Swapping residues in a minibinder against a HigA antitoxin

The target is a HigA family addiction module antitoxin from Corynebacterium.

Target sequence: MHTPFLAEVFPVGEILAEELNTRGLSLAQLAENTGLTAEFVSEVISGEKELTKESATQIGAALGTSGDMWLNLQDSYLLSKETH

Starting binder sequence: SLAEELKELLKIAKEEGVEEQPELPPKSKMAQQLWQQVIDLIDNPEKVDKMSEEFIEDYIKFLRELLKKVEEARAAQ

Here is the predicted structure of the unmutated complex.
Amino acid sequence: MHTPFLAEVFPVGEILAEELNTRGLSLAQLAENTGLTAEFVSEVISGEKELTKESATQIGAALGTSGDMWLNLQDSYLLSKETH
Amino acid sequence: SLAEELKELLKIAKEEGVEEQPELPPKSKMAQQLWQQVIDLIDNPEKVDKMSEEFIEDYIKFLRELLKKVEEARAAQ
């Protein structure tokens, strides 16, 4: 079963980086607001680490979304790479 | 309920032809992803019953903003 070709699916870290840029938030400010380390945030943005339920919830609270939204964005990308 | 509210908004979005208007969402990666997921939910509304209330609220907010843009576009014509 192939994914429809209508939409490009982005790594969650790219989405997060763009959202921070749009909001004028630095990586350090997000780390401070979430209680996550700047290293962890950097690794999520680069794609070296995945969000967990806890970190997604913390990011959601800082950005005004649910944590499930961030997990769903992540899973959509990961599933697109598995089903290619 | 929130699930019923989202399902009602999905019906309206289908009637307004949101899936045929890819220019409606902002150009950000998040907005483009959310728009694609709205299209999937329009076709698979039962998935709403598995979503948390906070997650449902994310889509309700997004859909209301999309539908406001549809109304603004029609008013400008």
């Amino acid at each position: 079963m192939h994914t429809p070709f209508l939409a490009e699916v982005f790594p969650v870290g790219e989405i997060l980086a763009e959202e921070l840029n749009t909001r004028g938030l630095s990586l350090a400010q997000l780390a401070e607001n979430t209680g996550l380390t700047a290293e962890f945030v950097s690794e999520v943005i680069s794609g070296e680490k995945e969000l967990t339920k806890e970190s997604a919830t913390q990011i959601g609270a800082a950005l005004g979304t649910s944590g499930d939204m961030w997990l769903n964005l992540q899973d959509s990308y990961l599933l697109s790479k598995e089903t290619h | 309920s929130l699930a019923e509210e989202l399902k009602e908004l999905l019906k309206i979005a289908k009637e307004e032809g949101v899936e045929e208007q890819p220019e409606l969402p902002p150009k950000s990666k998040m907005a483009q992803q959310l728009w694609q997921q709205v299209i999937d939910l329009i076709d698979n509304p039962e998935k709403v019953d598995k979503m948390s209330e906070e997650f449902i609220e994310d889509y309700i907010k997004f859909l209301r903003e999309l539908l406001k843009k549809v109304e603004e576009a029609r008013a400008a014509q």

All structures and outcomes here are computed predictions that have not been checked by experiment.

Q: The binder's Met30 rests against target Ile15, Glu19, Met69 and Trp70, and its Asp58 hydrogen-bonds to target Ser66. I only have budget for mutants that improve binding. Does M30L/D58N qualify?

A: It doesn't; predicted binding drops sharply. The mutant has no reliable placement on the target, so contacts cannot tell us which swap is responsible.

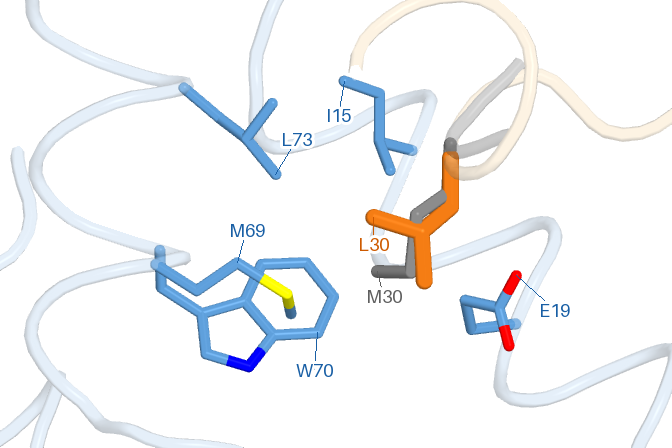
M30L beside target Ile15, Glu19, Met69, Trp70 and Leu73, with the old side chain gray, the new one orange and target residues blue. The close-ups each come from a single predicted structure, whose polar contacts are dashed; the discussion ignores those that don't recur across predictions.

Q: The binder's Gln33 touches target Val9 and Leu73, and its Gln37 hydrogen-bonds to target Asn72 and Ser76. Is Q33H/Q37M a help, a hindrance, or neither?

A: A predicted help, and both swaps carry forward. His33 keeps the contact with target Leu73 and takes over hydrogen bonding to Asn72, which Met37 only grazes. Binder Met30 also reaches target Leu73, so a snugger fit around that leucine may contribute.

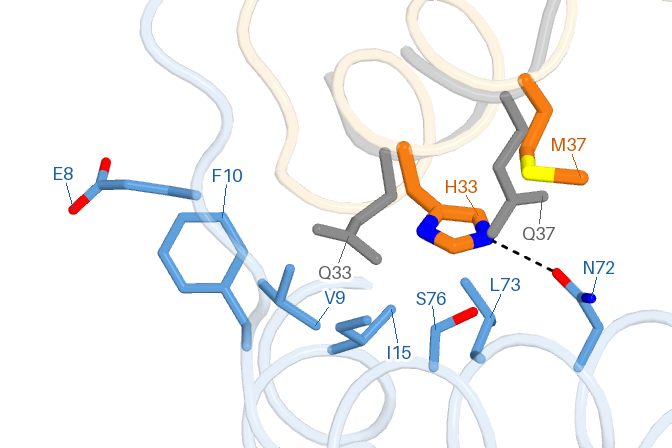
Q33H/Q37M with target Val9, Asn72, Leu73 and Ser76.

Q: Binder Met30 sits among target Ile15, Glu19, Met69, Trp70 and Leu73, while binder Gln36 touches target Ala7 and hydrogen-bonds to the backbone of Glu8. Is binding enhanced by M30Y/Q36L?

A: No, it is predicted to be greatly diminished. Tyr30 keeps the same neighbors, but Leu36 shifts to target Leu6 and its side chain cannot hydrogen-bond. Binder His33 also loses its bond to target Asn72. Those losses, or crowding by the tyrosine, may be the cause.

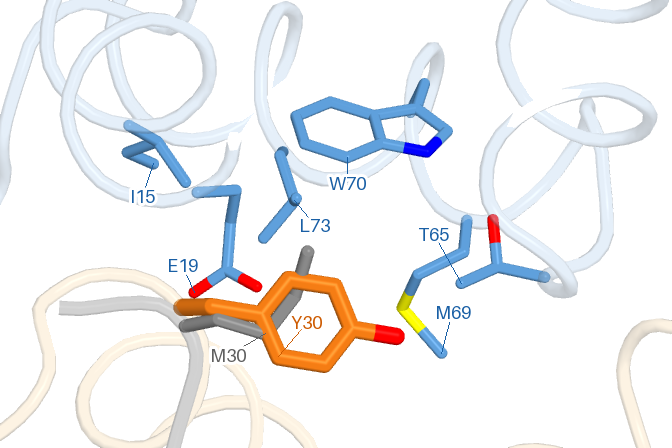
M30Y among target Ile15, Glu19, Met69, Trp70 and Leu73.

Q: Binder Lys29 lies along target Phe10, Glu14, Ile15 and Glu18, and binder Asp58 hydrogen-bonds to target Ser66. What's the effect of K29M/D58V on binding?

A: Negative, and strongly so in the prediction. No dependable bound structure emerges. Plausibly it hurts to remove both a positive charge beside the target's glutamates and a partner for its serine.

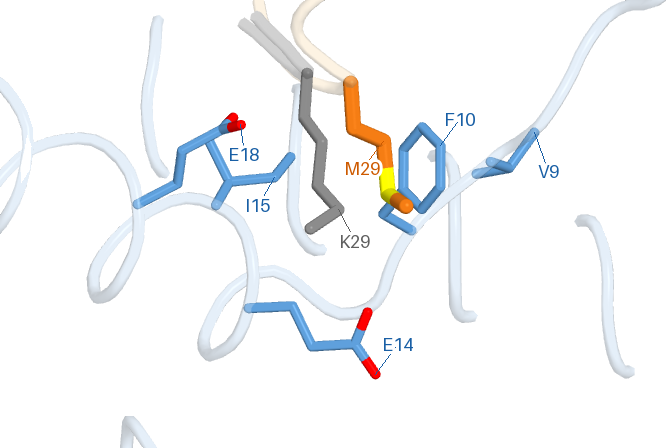
K29M laid onto the earlier design's pose, near target Phe10, Glu14, Ile15 and Glu18.

Q: Binder Gln32 just brushes target Phe10, while binder Asp58 sits against target Thr65, Ser66 and Met69. Is Q32M/D58K expected to keep, gain or lose binding?

A: Likely to lose a great deal. The mutant's position on the target is uncertain, but lysine cannot accept hydrogen bonds from target Ser66 as aspartate can, which may matter.

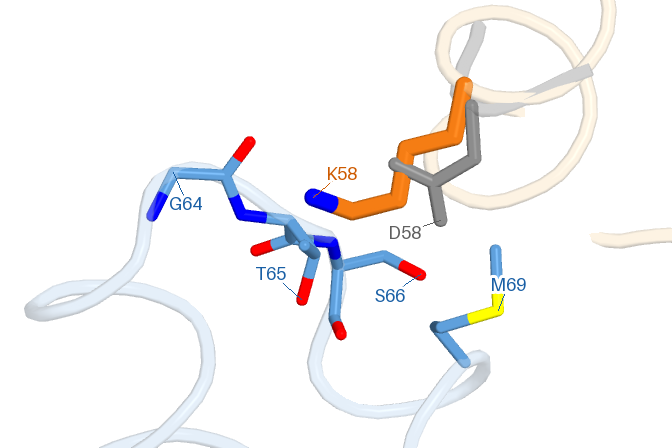
D58K laid onto the earlier design's pose, near target Thr65, Ser66 and Met69.

Q: Binder loop residues Glu23 and Lys27 have no lasting target contact, while binder Phe55 leans on target Asp68, Met69 and Asn72. If I can only pay for improved binding, does E23H/K27D/F55L qualify?

A: It doesn't; predicted binding goes down. Leu55 no longer reaches target Asn72. Asp27 grazes target Glu18 and binder Glu54 comes near target Asp68, so repulsion between negative charges may play a part.

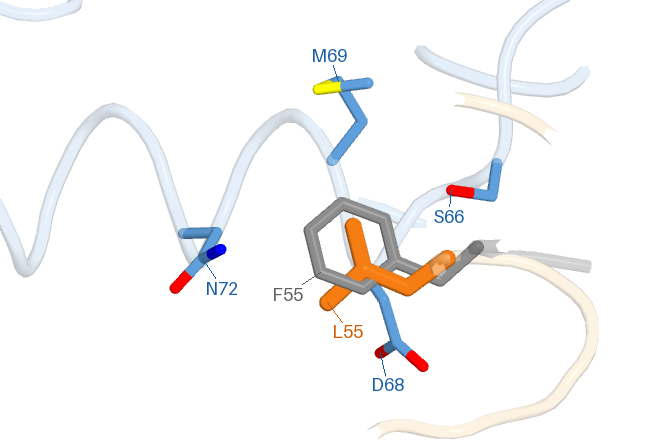
F55L beside target Ser66, Asp68, Met69 and Asn72.

Q: Binder Gln32 skims target Phe10, binder His33 hydrogen-bonds to target Asn72, and binder Phe55 covers target Asp68, Met69 and Asn72. What's your verdict on Q32L/H33Q/F55D?

A: A major hindrance to predicted binding. Leu32 settles against target Phe10, and Gln33 hydrogen-bonds to target Ser76 and the backbones of Phe10 and Leu73. Asp55, however, gives up the ring's packing and puts a negative charge beside target Asp68, which probably outweighs those gains.

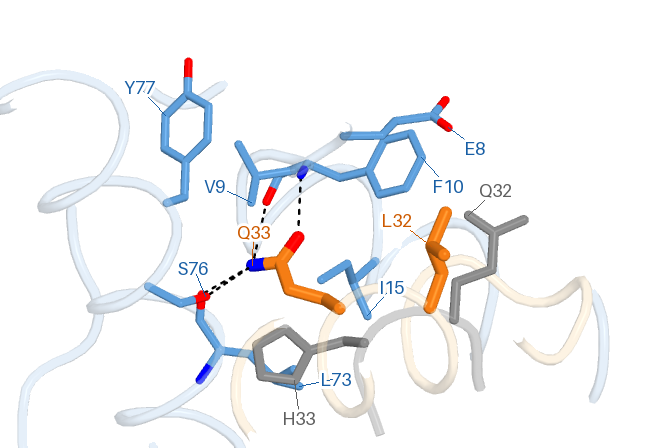
Q32L/H33Q with target Val9, Phe10, Ile15, Leu73 and Ser76.

Q: Binder Leu34 touches target Met69, binder Trp35 touches target Phe5, and binder Phe55 meets target Asp68, Met69 and Asn72. Does L34I/W35F/F55L enhance binding?

A: Yes, predicted binding is enhanced, making this the best design so far. Ile34 and Leu55 stay on target Met69, while Phe35 has no stable target contact. Binder Lys29 regains a salt bridge to target Glu14, and binder His33 trades its bond to target Asn72 for one to the backbone of Phe10. Trimming bulk may let the helices seat better. F55L also appeared in a losing mutant, and no single swap can take the credit.

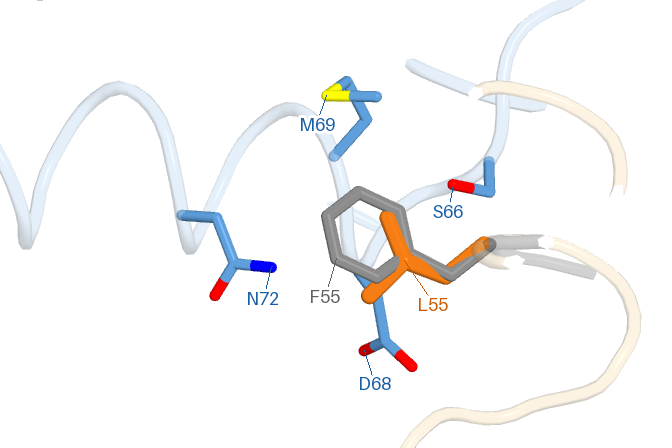
F55L with target Ser66, Asp68, Met69 and Asn72.

Q: Binder Met30 now contacts target Ile15, Glu19, Trp70 and Leu73, and binder Tyr59 rests on target Met69. How does M30F/Y59I affect binding?

A: Negatively, by a wide predicted margin. Phe30 adds target Thr65 and Met69 to its neighbors, but Ile59 hardly reaches that methionine, and binder His33 loses its bond to target Phe10. The new ring may disturb the fit, the shorter Ile59 may leave a gap, or both.

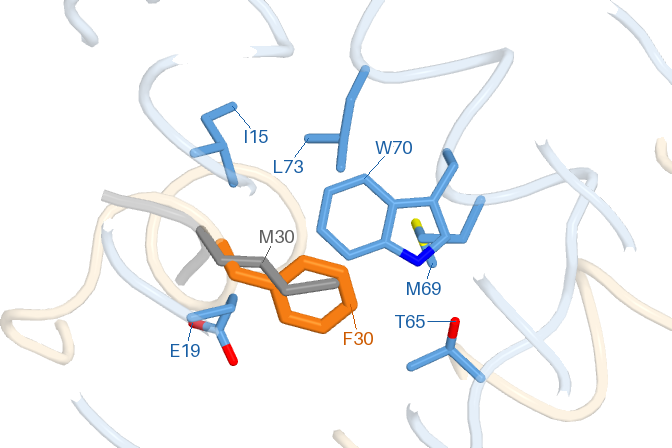
M30F among target Ile15, Glu19, Thr65, Met69, Trp70 and Leu73.

Q: Binder Met30 nestles by target Ile15, Trp70 and Leu73, binder Gln36 touches target Glu8, and binder Lys47 has no regular target partner. Should M30H/Q36N/K47H keep, gain or lose binding?

A: It is predicted to lose heavily, with no trustworthy bound arrangement. A polar histidine may be ill suited to the largely greasy site around position 30, though the other swaps could contribute.

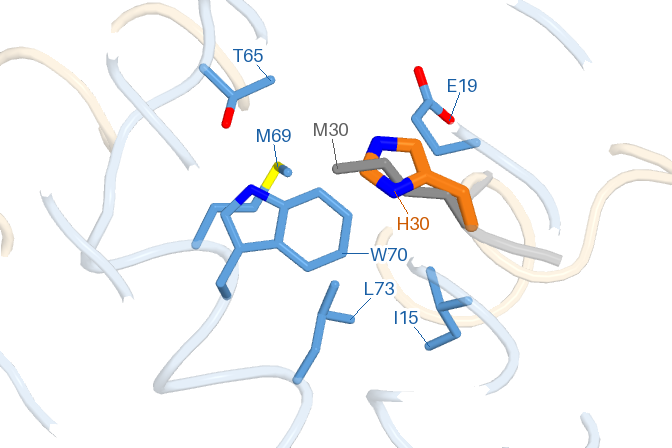
M30H among target Ile15, Glu19, Met69, Trp70 and Leu73.

Q: Glu23 and Pro25 lie in a binder loop, and neither consistently touches the target. My budget covers only gains in binding. Does E23H/P25V qualify?

A: It qualifies; predicted binding goes up, and both swaps are kept. Neither new residue holds a target contact, but binder Met30, Gln36 and Glu54 pick up target Thr65, Val9 and Ser66, respectively. Replacing proline may let the loop adjust, although the contacts offer no direct explanation.

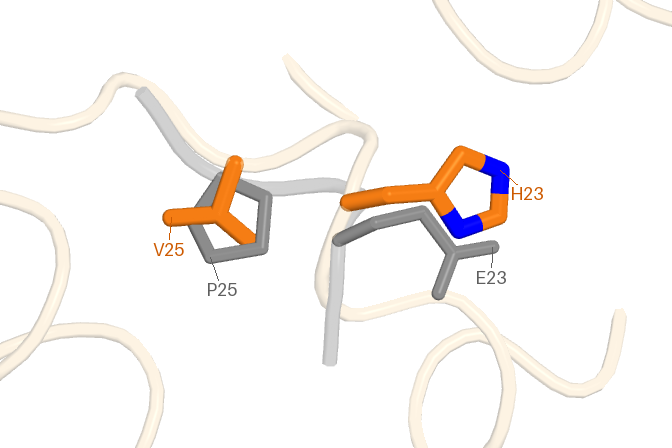
E23H/P25V, with no target residue close enough to draw.

Q: Binder Lys29 forms a salt bridge with target Glu14, and binder Ile34 touches target Met69. Could you give me your verdict on K29Q/I34P?

A: A severe hindrance, the prediction says, and no convincing complex forms. Glutamine cannot make the salt bridge and proline tends to break helices, so either swap could be at fault.

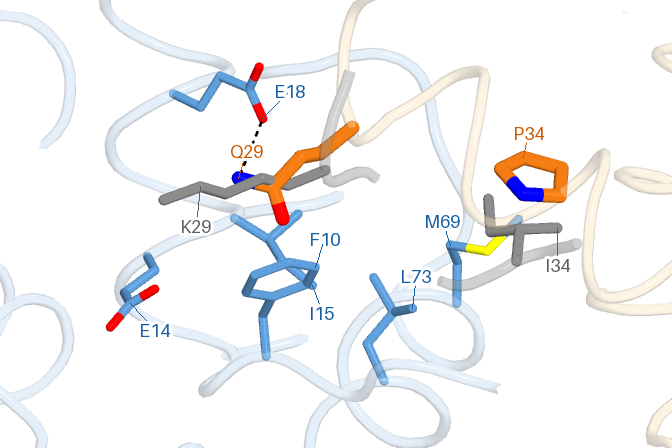
K29Q/I34P with target Phe10, Glu14, Glu18, Met69 and Leu73.

Q: Binder Met30 touches target Ile15, Glu19, Thr65, Trp70 and Leu73. Binder Met37 now lies on target Asn72, Leu73 and Ser76, and binder Leu55 on target Asp68 and Met69. Is binding enhanced by M30L/M37Q/L55G?

A: No, modelled binding is much diminished. Leu30 meets target Met69 but misses Thr65, Trp70 and Leu73, Gln37 holds no contact, and Gly55 scarcely meets target Asp68. Thinner packing at all three sites is the likely reason.

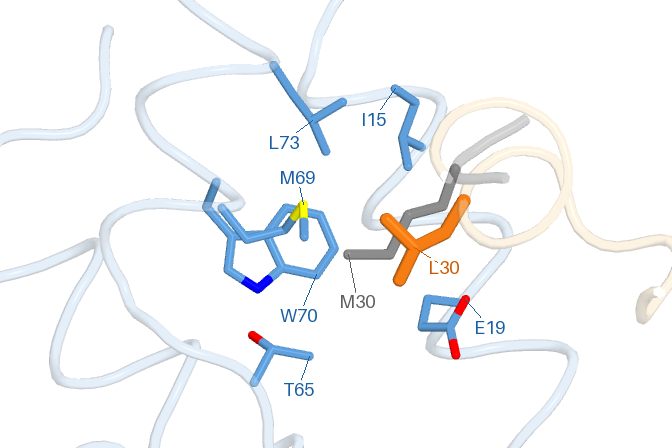
M30L among target Ile15, Glu19, Thr65, Met69, Trp70 and Leu73.

Q: Binder Tyr59 presses on target Met69, while binder Arg74 makes no lasting target contact. What's the effect of Y59N/R74K?

A: Negative, with a large predicted loss. Asn59 lets go of the target, and binder His33 loses its bond to target Phe10. Since R74K is a mild swap that stays out of contact, the missing tyrosine is the likelier cause.

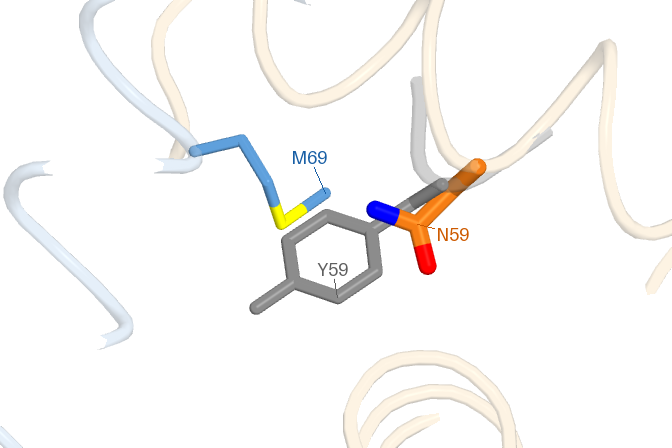
Y59N beside target Met69.

Q: Binder Met30 sits against the target patch around Ile15 and Trp70, and binder Asp58 hydrogen-bonds to both the side chain and backbone of target Ser66. I would be grateful to learn whether M30N/D58T should keep, gain or lose binding.

A: Likely to lose much of it. The mutant cannot be placed with confidence. Asparagine is probably too short and polar for that patch, and threonine may not reproduce aspartate's bonds.

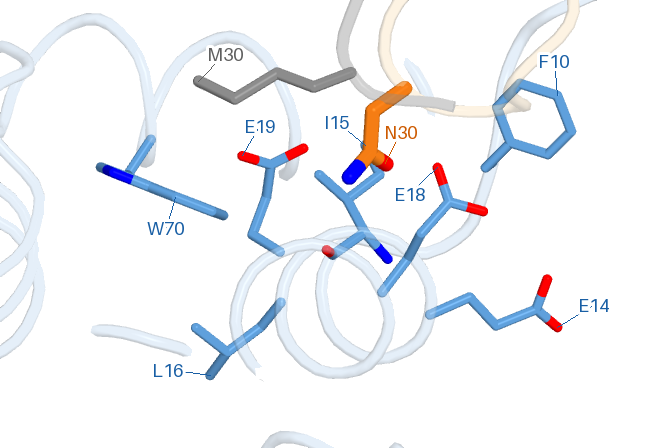
M30N laid onto the earlier design's pose, near target Ile15, Glu18, Glu19 and Trp70.

Q: Binder Met37 spans target Asn72, Leu73 and Ser76, and binder Tyr59 touches target Met69. With funds only for stronger binders, does M37Q/Y59I make the cut?

A: It doesn't; predicted binding falls steeply. Gln37 hydrogen-bonds to target Asn72 but gives up methionine's packing, and Ile59 only grazes target Met69. The new bond apparently cannot make up for the lost packing.

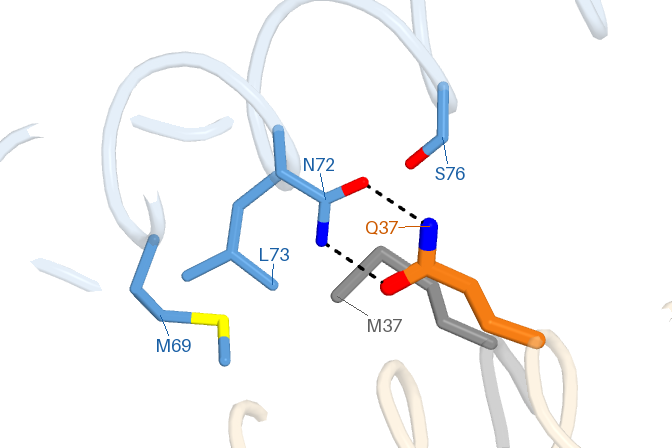
M37Q with target Met69, Asn72, Leu73 and Ser76.

Q: Binder Glu54 touches target Ser66, binder Leu55 touches target Asp68 and Met69, and binder Tyr59 shares that methionine. Is E54I/L55F/Y59I a help, a hindrance, or neither?

A: A large predicted hindrance. Ile54 stays on target Ser66 and Phe55 adds target Asn72, but Ile59 again falls almost out of reach of target Met69. Losing tyrosine is a recurring suspect, though it is not isolated here.

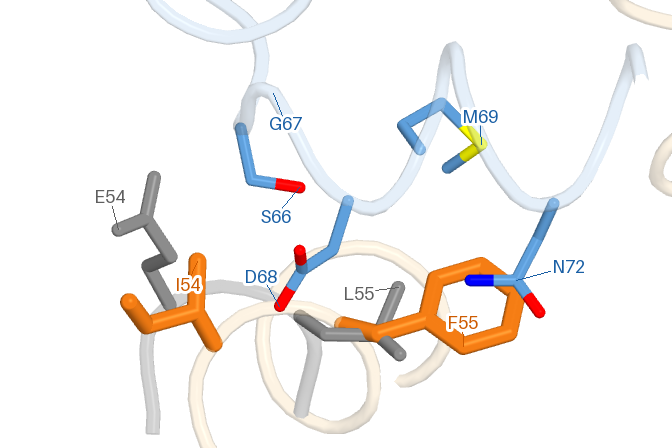
E54I/L55F with target Ser66, Gly67, Asp68, Met69 and Asn72.

Q: Binder Leu55 and Tyr59 both lean on target Met69, and the leucine also meets target Asp68. Does L55N/Y59V enhance binding?

A: No, it is expected to be sharply diminished. Both new side chains make only glancing contacts, and binder Lys29 loses its salt bridge to target Glu14. Target Met69 seems to need more hydrophobic cover than this pair supplies.

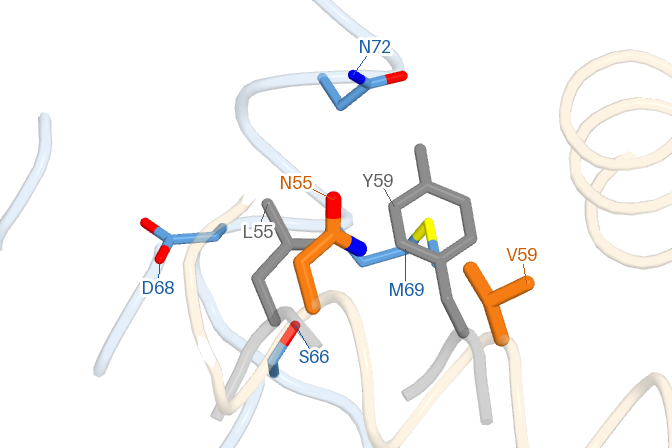
L55N/Y59V with target Ser66, Asp68, Met69 and Asn72.

Q: Binder Gln36 lies against target Glu8 and Val9, and binder Met37 against target Asn72, Leu73 and Ser76. What's the effect of Q36M/M37I?

A: Negative, and the predicted drop is large. Met36 only brushes target Glu8 and Val9, and Ile37 retains just target Ser76. This looser packing probably outweighs new hydrogen bonds from binder Glu54 to the backbone of target Gly67 and from binder Tyr59 to target Asn72.

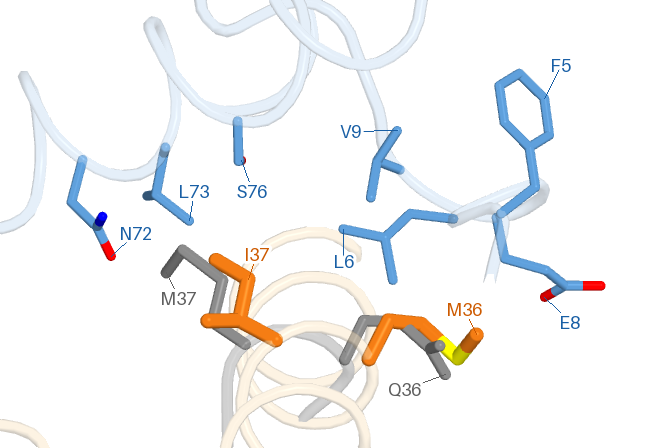
Q36M/M37I with target Glu8, Val9, Asn72, Leu73 and Ser76.

The best design overall combines Q33H/Q37M, L34I/W35F/F55L and E23H/P25V. It is predicted to bind far better than the starting design, and its interface is modelled with confidence.

Final binder sequence: SLAEELKELLKIAKEEGVEEQPHLVPKSKMAQHIFQMVIDLIDNPEKVDKMSEELIEDYIKFLRELLKKVEEARAAQ

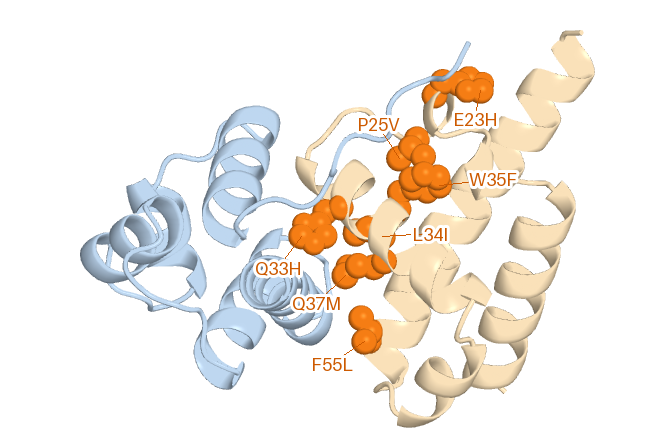
The final complex, with the target pale blue, the binder pale orange and side chains that differ from the start as orange spheres.

The predictions favor a binder that covers the target's hydrophobic Ile15, Met69, Trp70 and Leu73 and makes polar bonds around them. Every mutant carries several swaps, so preferences at individual positions are inferences.

On one binder helix, the favored residue at 30 is a flexible, unbranched methionine that reaches target Ile15, Trp70 and Leu73. A positive Lys29 pairs with target Glu14, and His33 hydrogen-bonds to target Ser76 and the backbone of Phe10. Binder Gln36 lies along target Glu8 and Val9, while a long, nonpolar Met37 stretches over target Asn72, Leu73 and Ser76.

On the other contacting helix, the predictions favor Asp58 as a hydrogen-bond acceptor for target Ser66. A hydrophobic Leu55 and an aromatic Tyr59 join binder Ile34 around target Met69, and the binder's nearby loop residue Ser52 hydrogen-bonds to target Asp68.

The predictions disfavor branched, aromatic or polar replacements for binder Met30, any of the tested replacements for Lys29 or Asp58, and smaller side chains at 59. They also argue against proline within a contacting helix, tiny or polar residues at 55, and added negative charge beside target Asp68 or Glu18. Extra contacts elsewhere do not appear to make up for losing these central ones.